# Side-chain replacements in an antibody Fv against an antibiotic biosynthesis monooxygenase

The starting design is an antibody Fv that sits on a largely helical face of its target, an antibiotic biosynthesis monooxygenase from Azospirillaceae. All structures and binding changes described here are computed predictions, not experimental observations.

Target: MIAQLIRLEVAPELREQALALQQVNVEQTRLEPGCRRFDFAAAKDEPGVYYVWEVFDDQAALAAHYAGAYFQAWRTWMLAQPEGKVVRTRFPIDPLWL

Starting design: VH: QVQLQESGPGLVKPSETLSLTCTVSGFSVSDSDLHWVRQAPGKGLEWLGVIIDTGPTLYNTPFTSRLTISVDTSKNQFSLKLSSVTAADTAVYYCARPPHNGRDHWGQGTLVTVSS VL: EIVLTQSPDFQSVTPKEKVTITCRASQSIGNLLHWYQQKPDQSPKLLIKHASESMSGIPSRFSGSGSGTDFTLTINSLEAEDAATYYCQQVYLLPRTFGQGTKLEIK

Here is the predicted structure of the unmutated complex.
């Protein structure tokens, strides 16, 4: 299994668009055969901070997720933003109990 | 200032491995998706592949068995290896990052000739 | 895989004329199409992202339009330095793909 926790910090003017892209990304990713978990949550009492809990079968499943249009729409949009406007921190993790 | 620069041997023998390095400055290789594109002489642009999050790679279909893209975060570099080359692999090879802050960034390109 | 087909392959044009180049995608890609200019012995240069968004420093005579499967790059009042090869690229999914290119030459 490949798992990662993602922390996103999104500037106020970008939050509506980020959430719209991520809503599609979450809905479609959960339908992928190799996706075991894809959960998106807002941090309590921290506006614009979000967490994503992701679990895939293996590296091939993660690569298939990255190739898809809904992930690419999110990714290309995120990378195009000015420095510091969307801050993504990735934590690779091993799930102990699912 | 963002810069990408390709380097490697300009001449490779048939059946051997083509190996190139892209040296990056002005951003960390960890902070972007990094692409390789090539162009045979007098031909169009051909997308080869990408490395995402310093880990997952995705390759254009004809190259899935021959192409390896990798990253060295300590040197701020990423690399291309293309095995079992033929004359058809003679091309200018470019490294590139996606658009950022209204700008795109491509290396200058490096010509690799496959010849005996 | 998404195939992009450009038209025309080649056009000889007169300065100050309007030039239109088309790109057709084999499936809908929304607005996720880029236009590049490439002059001889140079790297490609991104002109238009997302079908219609001009990149910084691009002359206003360049514009893009379209969505879905049909896209257009327009050069209003062509200048001599616009002699180049133009490529479309889809950024909708992986693998990325380019159109075959359109070469513009000055009469």
């Amino acid at each position: 299994m490949i798992a990662q926790l993602i922390r996103l910090e999104v500037a106020p003017e970008l939050r509506e668009q980020a959430l719209a892209l991520q809503q599609v990304n979450v809905e479609q990713t959960r339908l992928e055969p190799g996706c075991r978990r894809f959960d998106f949550a807002a941090a309590k009492d921290e506006p614009g901070v979000y967490y994503v809990w992701e679990v895939f079968d293996d590296q091939a499943a993660l690569a298939a997720h990255y190739a898809g249009a809904y992930f690419q729409a999110w990714r290309t949009w995120m990378l195009a933003q000015p420095e510091g406007k969307v801050v993504r921190t990735r934590f690779p993790i091993d799930p102990l109990w699912l | 200032q963002v810069q990408l620069q390709e380097s490697g041997p300009g001449l490779v023998k048939p059946s051997e491995t083509l190996s190139l390095t892209c040296t990056v400055s002005g951003f960390s290789v960890s902070d972007s998706d990094l692409h390789w594109v090539r162009q045979a002489p007098g031909k169009g642009l051909e997308w080869l592949g990408v490395i995402i999050d310093t880990g997952p790679t995705l390759y254009n279909t004809p190259f899935t068995s021959r192409l390896t893209i990798s990253v060295d975060t300590s040197k701020n570099q990423f690399s291309l290896k293309l095995s079992s080359v033929t004359a058809a692999d003679t091309a200018v090879y470019y490294c590139a990052r996606p658009p950022h802050n209204g700008r795109d960034h491509w290396g200058q390109g490096t010509l690799v000739t496959v010849s005996s | 895989e998404i195939v992009l087909t450009q038209s025309p392959d080649f056009q000889s044009v007169t300065p100050k004329e309007k030039v239109t180049i088309t790109c057709r995608a084999s499936q809908s890609i929304g607005n996720l199409l880029h236009w590049y200019q490439q002059k001889p012995d140079q790297s490609p240069k991104l002109l238009i992202k997302h079908a219609s968004e001009s990149m910084s420093g691009i002359p206003s005579r360049f514009s893009g339009s379209g969505s879905g499967t049909d896209f257009t790059l327009t050069i209003n009042s062509l200048e001599a330095e616009d002699a180049a090869t133009y490529y479309c690229q889809q950024v909708y999914l992986l693998p990325r793909t380019f159109g075959q290119g359109t070469k513009l030459e000055i009469k």

Residues are numbered sequentially along each chain, not by an antibody convention. Heavy Asp33 forms a salt bridge with target Arg75, and heavy Asp53 with target Arg75 and Arg88. Heavy Ile52, Pro56 and Leu58 in CDR-H2 lie along the target helix carrying Leu62, Ala63, Tyr66 and Ala67. CDR-H3 reaches target Leu79 and Pro82, while CDR-L3 meets target Ala67, Ala69 and Gln72. Each round modifies the best design so far, the incumbent, and is judged against it.

## 1. Light Arg96Gln

Light Arg96 hydrogen-bonds to target Gln72. Its replacement with glutamine is predicted to be harmless but brings no gain, so the starting design stays. The shorter side chain finds no lasting contact, suggesting that the bond contributes little.

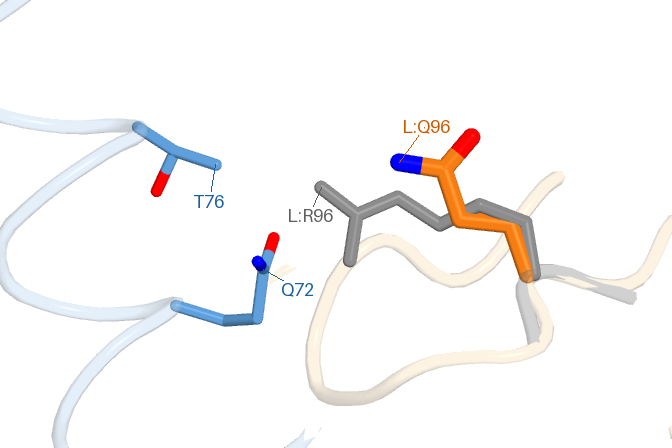
Light Arg96Gln beside target Gln72 and Thr76, with the old side chain gray, the new one orange and target residues blue. In every panel, a dashed line is a polar contact in that particular model; the text goes by what most predictions agree on, which may be fewer bonds.

## 2. Heavy Ile52Tyr/Pro56Val

Both original residues rest on target Tyr66, and the proline also touches target Leu62. The variant is expected to be a much stronger binder and becomes the incumbent.

Heavy Tyr52 adds packing on target Phe71 and a hydrogen bond to Gln72, while heavy Val56 adds target Ala63. Between them, heavy Asp53 loses its hydrogen bond to target Tyr66 but gains a salt bridge to Arg90, and heavy Thr54 engages target Leu62 and Tyr66. The whole loop probably seats better, though neither replacement can be credited alone.

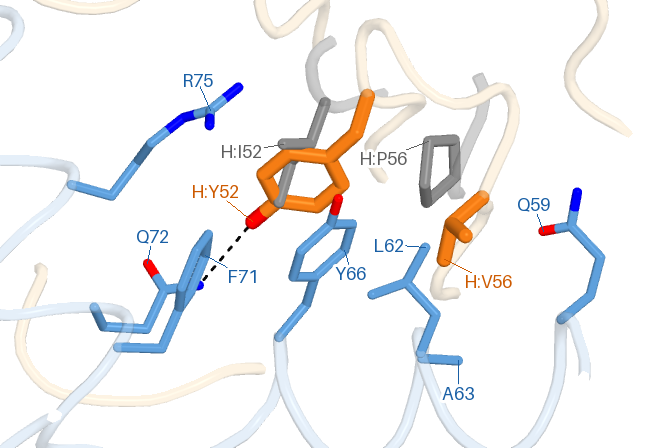
Heavy Ile52Tyr/Pro56Val with target Leu62, Ala63, Tyr66, Phe71 and Gln72.

## 3. Heavy Thr54Ala/light Arg96Thr

Heavy Thr54 lies against target Leu62 and Arg90 and hydrogen-bonds to Tyr66; light Arg96 bonds to target Gln72. Together the replacements are predicted to be very harmful. The alanine only grazes the target, the new threonine holds no steady contact, and heavy Asp53 loses its salt bridge and backbone bond to target Arg90. Given round 1, a loosened CDR-H2 is the likelier cause, though it is not isolated.

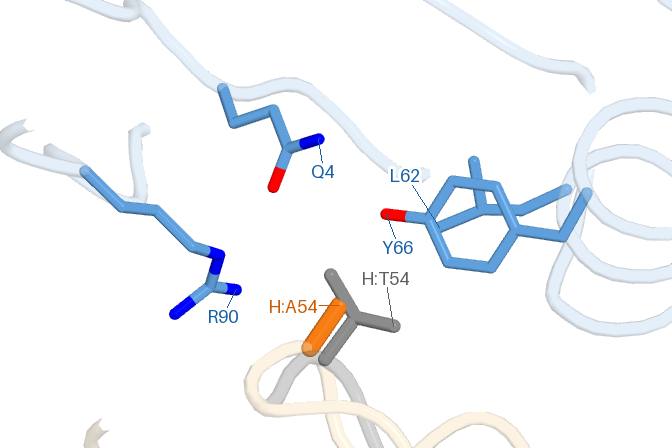
Heavy Thr54Ala with target Gln4, Leu62, Tyr66 and Arg90.

## 4. Heavy Thr54Leu/light Lys49Ile

The same threonine changes alongside light Lys49, a framework residue touching target Ala80. Predicted binding is about level, and the incumbent stays. Heavy Leu54 shifts to target Ile2, Gln4 and Pro92, with a backbone hydrogen bond to Gln59, while the isoleucine hardly reaches target Ala80. The leucine's new contacts may offset the loss of the threonine's.

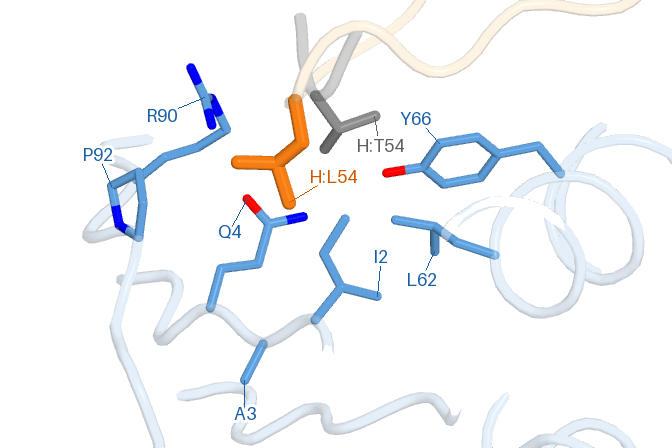
Heavy Thr54Leu with target Ile2, Gln4, Leu62, Tyr66 and Pro92.

## 5. Heavy Asp33Trp

Heavy Asp33, in CDR-H1, pairs with target Arg75. With tryptophan here, the Fv is expected to be a far weaker binder. No reliable pose emerges, so new contacts cannot be described, but replacing a small charge partner with a bulky neutral ring is a plausible cause.

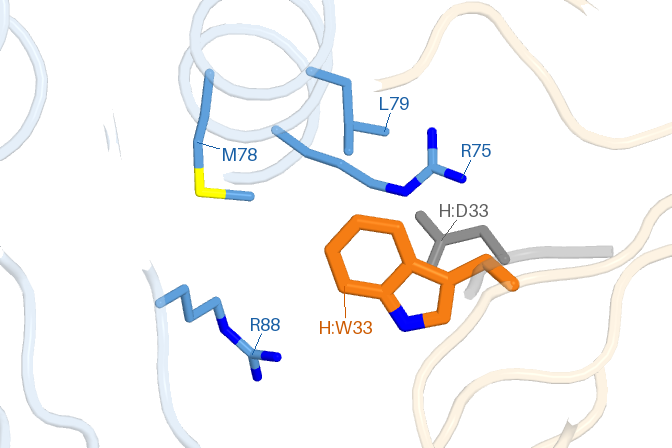
Heavy Asp33Trp with target Arg75, Met78, Leu79 and Arg88.

## 6. Heavy Thr54Tyr

Tyrosine replaces the threonine that contacts target Leu62, Tyr66 and Arg90. This is predicted to be harmful. Heavy Tyr54 lies against target Ile2 and Pro92 and forms hydrogen bonds with Ala3 and Gln59. Heavy Tyr52 loses target Phe71, and heavy Asp53 its backbone bond to target Arg90. Round 4 tolerates both losses, so the contacts do not readily explain the difference.

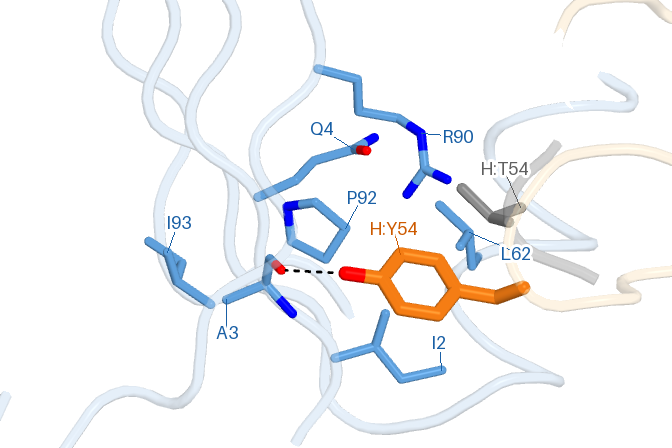
Heavy Thr54Tyr with target Ile2, Ala3, Leu62, Arg90 and Pro92.

## 7. Heavy Asp33Gln/Asn101Met

Heavy Asp33 bridges to target Arg75, while heavy Asn101 touches target Glu83 and shares a backbone hydrogen bond with Leu79. A much weaker binder is expected. The glutamine merely brushes target Arg75 and Leu79; the methionine meets target Pro82 and Glu83 without the backbone bond. The lost charge would fit round 5, although either replacement may contribute.

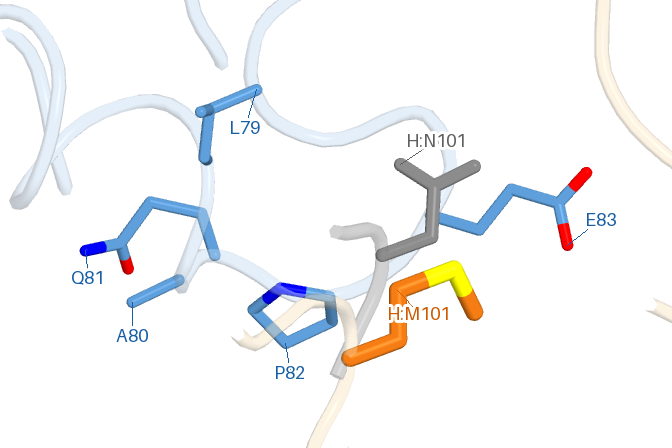
Heavy Asn101Met with target Leu79 through Glu83.

## 8. Light Leu94Trp

Light Leu94, in CDR-L3, sits against target Ala67 and Gln72. Enlarging it to tryptophan is predicted to be very harmful. The ring touches the same residues, so the contacts leave the result unexplained; it may simply be too bulky for this spot.

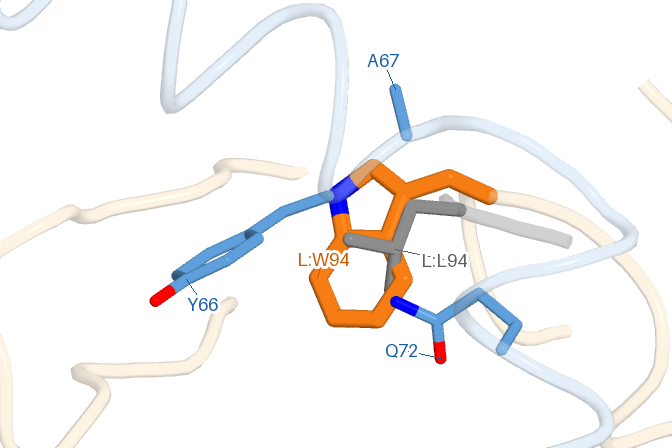
Light Leu94Trp with target Tyr66, Ala67 and Gln72.

## 9. Heavy Asp33Tyr

Tyrosine takes the place of the aspartate paired with target Arg75. The prediction is a far weaker binder. The ring rests on target Leu79, and both heavy positions 33 and 53 lose their salt bridges to target Arg75. Nonpolar packing apparently cannot substitute for this charge pairing.

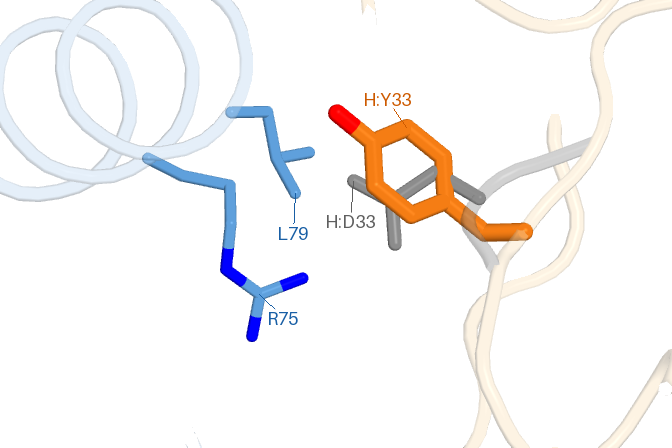
Heavy Asp33Tyr with target Arg75 and Leu79.

## 10. Heavy Asp53Ile/light Tyr92Gly

Heavy Asp53 pairs with target Arg75, Arg88 and Arg90, and light Tyr92 covers target Ala69. Replacing both is predicted to be highly harmful, and the variant cannot be placed on the target with confidence. Removing an acid from an arginine cluster is probably costly, but the lost tyrosine ring may also matter.

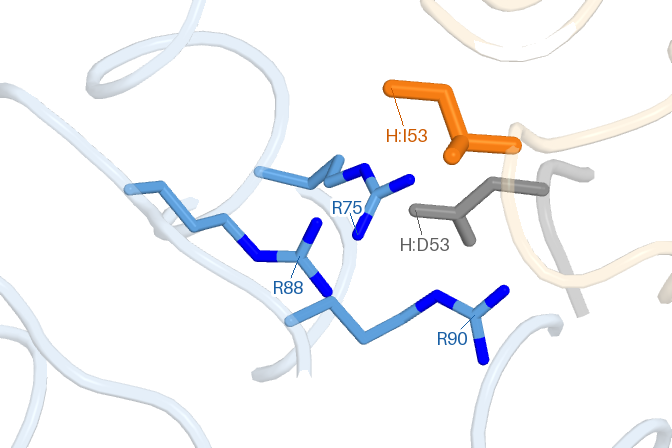
Heavy Asp53Ile, overlaid on the incumbent's pose, with target Arg75, Arg88 and Arg90.

## 11. Heavy Leu58Ile/Asn101His

Heavy Leu58 touches target Ala63 and Ala67; heavy Asn101 meets target Leu79 and Glu83. The pair is predicted to be harmless, without an advantage, and is not kept. The isoleucine trades target Ala67 for Tyr66, and the histidine preserves the asparagine's contacts. Because the bond to target Leu79 uses backbone atoms, it probably does not require asparagine.

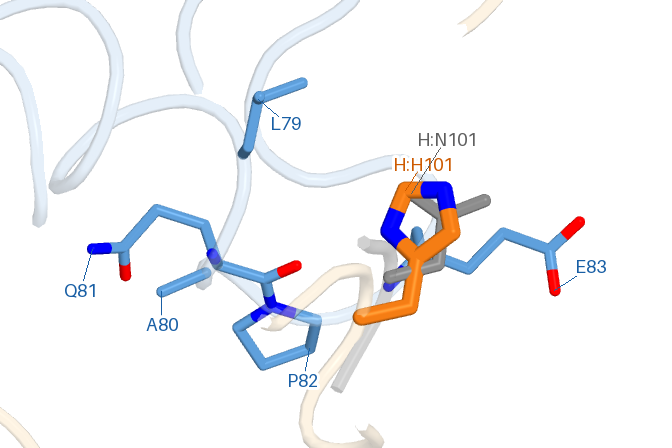
Heavy Asn101His with target Leu79 through Glu83.

## 12. Heavy Asp33Trp/light Arg96Asn

The original residues engage target Arg75 and Gln72, respectively. This variant is expected to bind much more weakly. The tryptophan lies against target Arg75, Met78 and Leu79, while the asparagine scarcely contacts Arg75. As in round 9, the heavy chain's salt bridges to that arginine vanish, which likely outweighs the added packing.

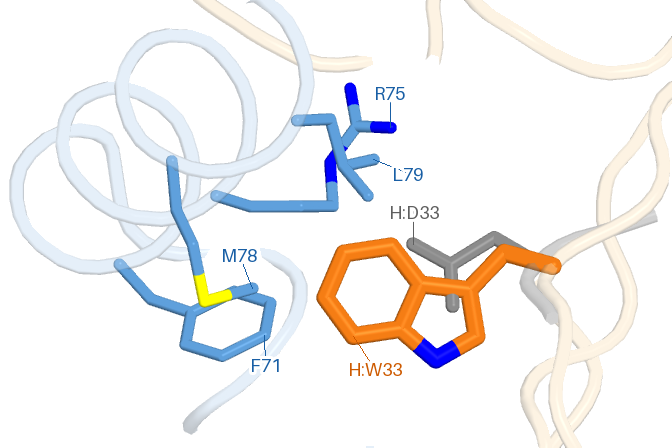
Heavy Asp33Trp with target Phe71, Arg75, Met78 and Leu79.

## 13. Heavy Leu58Val

Valine shortens the side chain resting on target Ala63 and Ala67. The replacement is predicted to be helpful and joins those from round 2 in the incumbent.

Heavy Val58 keeps only target Ala63, but heavy Val56 gains target Gln59 and light Leu94 forms a backbone hydrogen bond with target Ala67. The smaller residue may let its neighbors settle closer. That bond also appears without benefit in rounds 4 and 11, so it is unlikely to be the whole explanation.

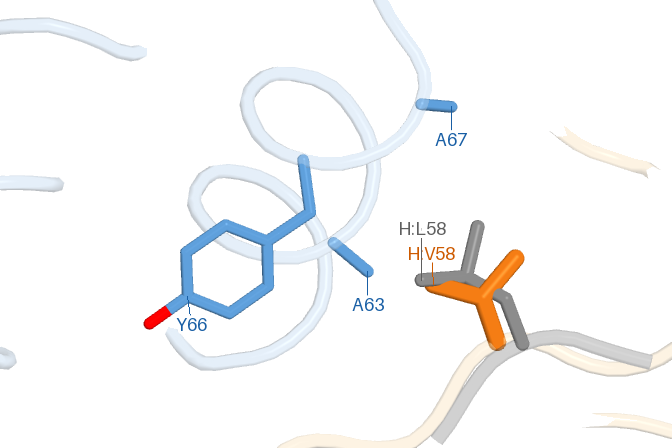
Heavy Leu58Val with target Ala63, Tyr66 and Ala67.

## 14. Heavy Pro99Leu

Heavy Pro99, in CDR-H3, makes only glancing contact with target Leu79 and Ala80. Leucine is expected to give a stronger binder and is carried forward. It packs against both residues, and heavy Gly102 gains backbone hydrogen bonds with target Leu79 and Gln81. Leucine probably suits this nonpolar patch, and removing proline's constraint may help the loop align with the target backbone.

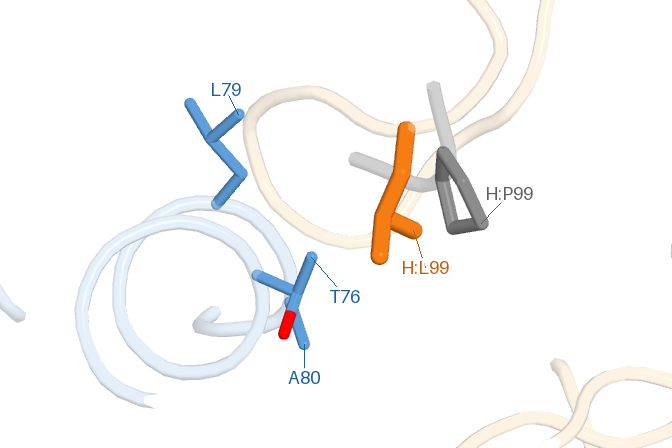
Heavy Pro99Leu with target Thr76, Leu79 and Ala80.

## 15. Heavy Leu99Trp/Gly102Phe

Heavy Leu99 covers target Leu79 and Ala80, and heavy Gly102 bonds to target Leu79 and Gln81. Aromatic rings at both positions are predicted to be harmful. The tryptophan adds target Thr76 and the phenylalanine meets target Pro82, but the glycine's backbone bonds disappear. Light His50 also lets go of target Thr76, and heavy Asp53 loses its bridge to target Arg75. The combined bulk seems to displace useful polar contacts.

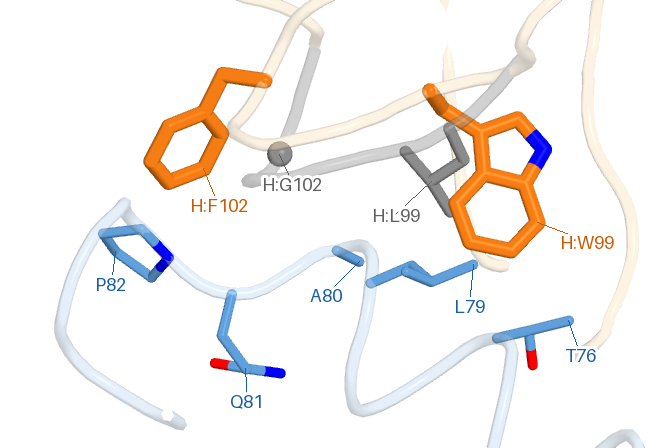
Heavy Leu99Trp/Gly102Phe with target Thr76 and Leu79 through Pro82.

## 16. Heavy Tyr52Phe/light Leu93Ile

Heavy Tyr52 touches target Tyr66 and Phe71 and hydrogen-bonds to Gln72; light Leu93 lies on target Gly68 and Ala69. Little change in binding is predicted, and the incumbent stays. The phenylalanine retains only target Tyr66, and the isoleucine only target Ala69. The tyrosine's hydroxyl therefore appears dispensable.

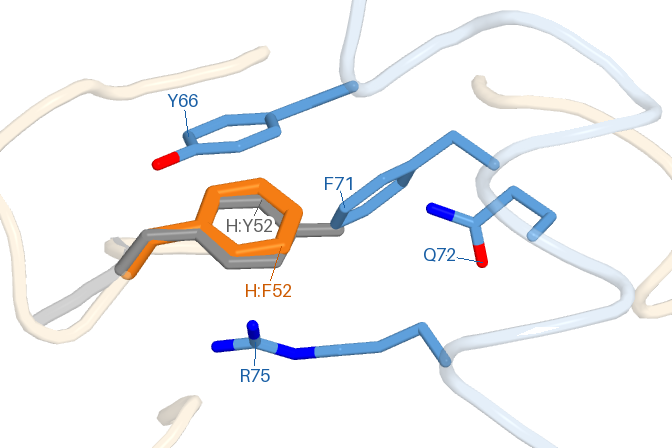
Heavy Tyr52Phe with target Tyr66, Phe71, Gln72 and Arg75.

## 17. Heavy Tyr52Lys/light Leu94Ala

The same tyrosine changes together with light Leu94, which now contacts target Tyr66, Ala67 and Gln72. The combination is predicted to be very harmful and yields no dependable pose. Lost packing around target Tyr66 and a positive charge near target Arg75 are both plausible causes, and they cannot be separated here.

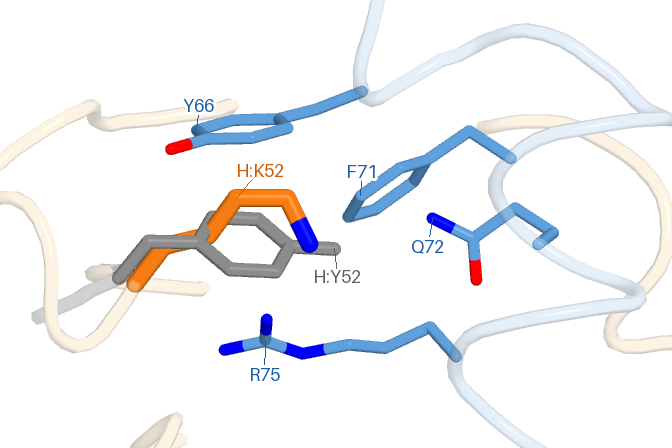
Heavy Tyr52Lys, overlaid on the incumbent's pose, with target Tyr66, Phe71, Gln72 and Arg75.

## The final design and what the target favors

The best design is the incumbent from round 14, carrying heavy Ile52Tyr/Pro56Val/Leu58Val/Pro99Leu with an unchanged light chain. Its interface is modelled with confidence, and it is expected to be a much stronger binder than the start.

Final design: VH: QVQLQESGPGLVKPSETLSLTCTVSGFSVSDSDLHWVRQAPGKGLEWLGVIYDTGVTVYNTPFTSRLTISVDTSKNQFSLKLSSVTAADTAVYYCARPLHNGRDHWGQGTLVTVSS VL: EIVLTQSPDFQSVTPKEKVTITCRASQSIGNLLHWYQQKPDQSPKLLIKHASESMSGIPSRFSGSGSGTDFTLTINSLEAEDAATYYCQQVYLLPRTFGQGTKLEIK

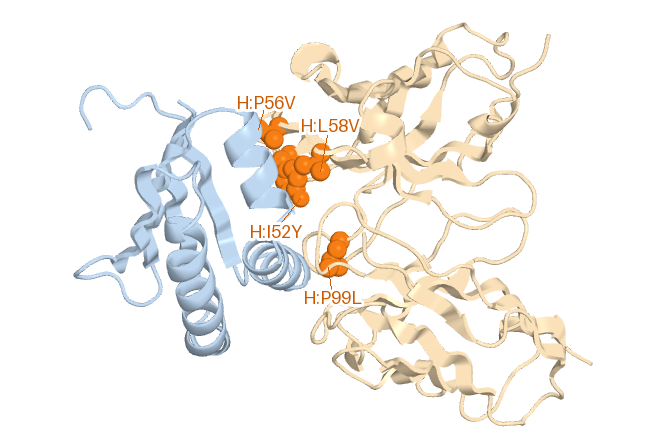
The final complex, with the target pale blue, the binder pale orange and side chains that differ from the start as orange spheres.

The predictions favor aspartates at heavy 33 and 53, facing the target's cluster of Arg75, Arg88 and Arg90; the evidence is most direct for heavy 33. Along the target helix bearing Tyr66, they favor an aromatic ring at heavy 52 together with valine at heavy 56, and a compact valine at heavy 58. Threonine suits heavy 54, with leucine apparently tolerated. Around target Leu79 and Ala80, they favor leucine at heavy 99 and a CDR-H3 backbone free to form hydrogen bonds, as with glycine at heavy 102. Light 94 is best left as leucine, whereas light 96 can give up its hydrogen bond.

The predictions argue against trading the acids for neutral residues, placing tyrosine at heavy 54 or tryptophan at light 94, and loading heavy 99 and 102 together with large rings.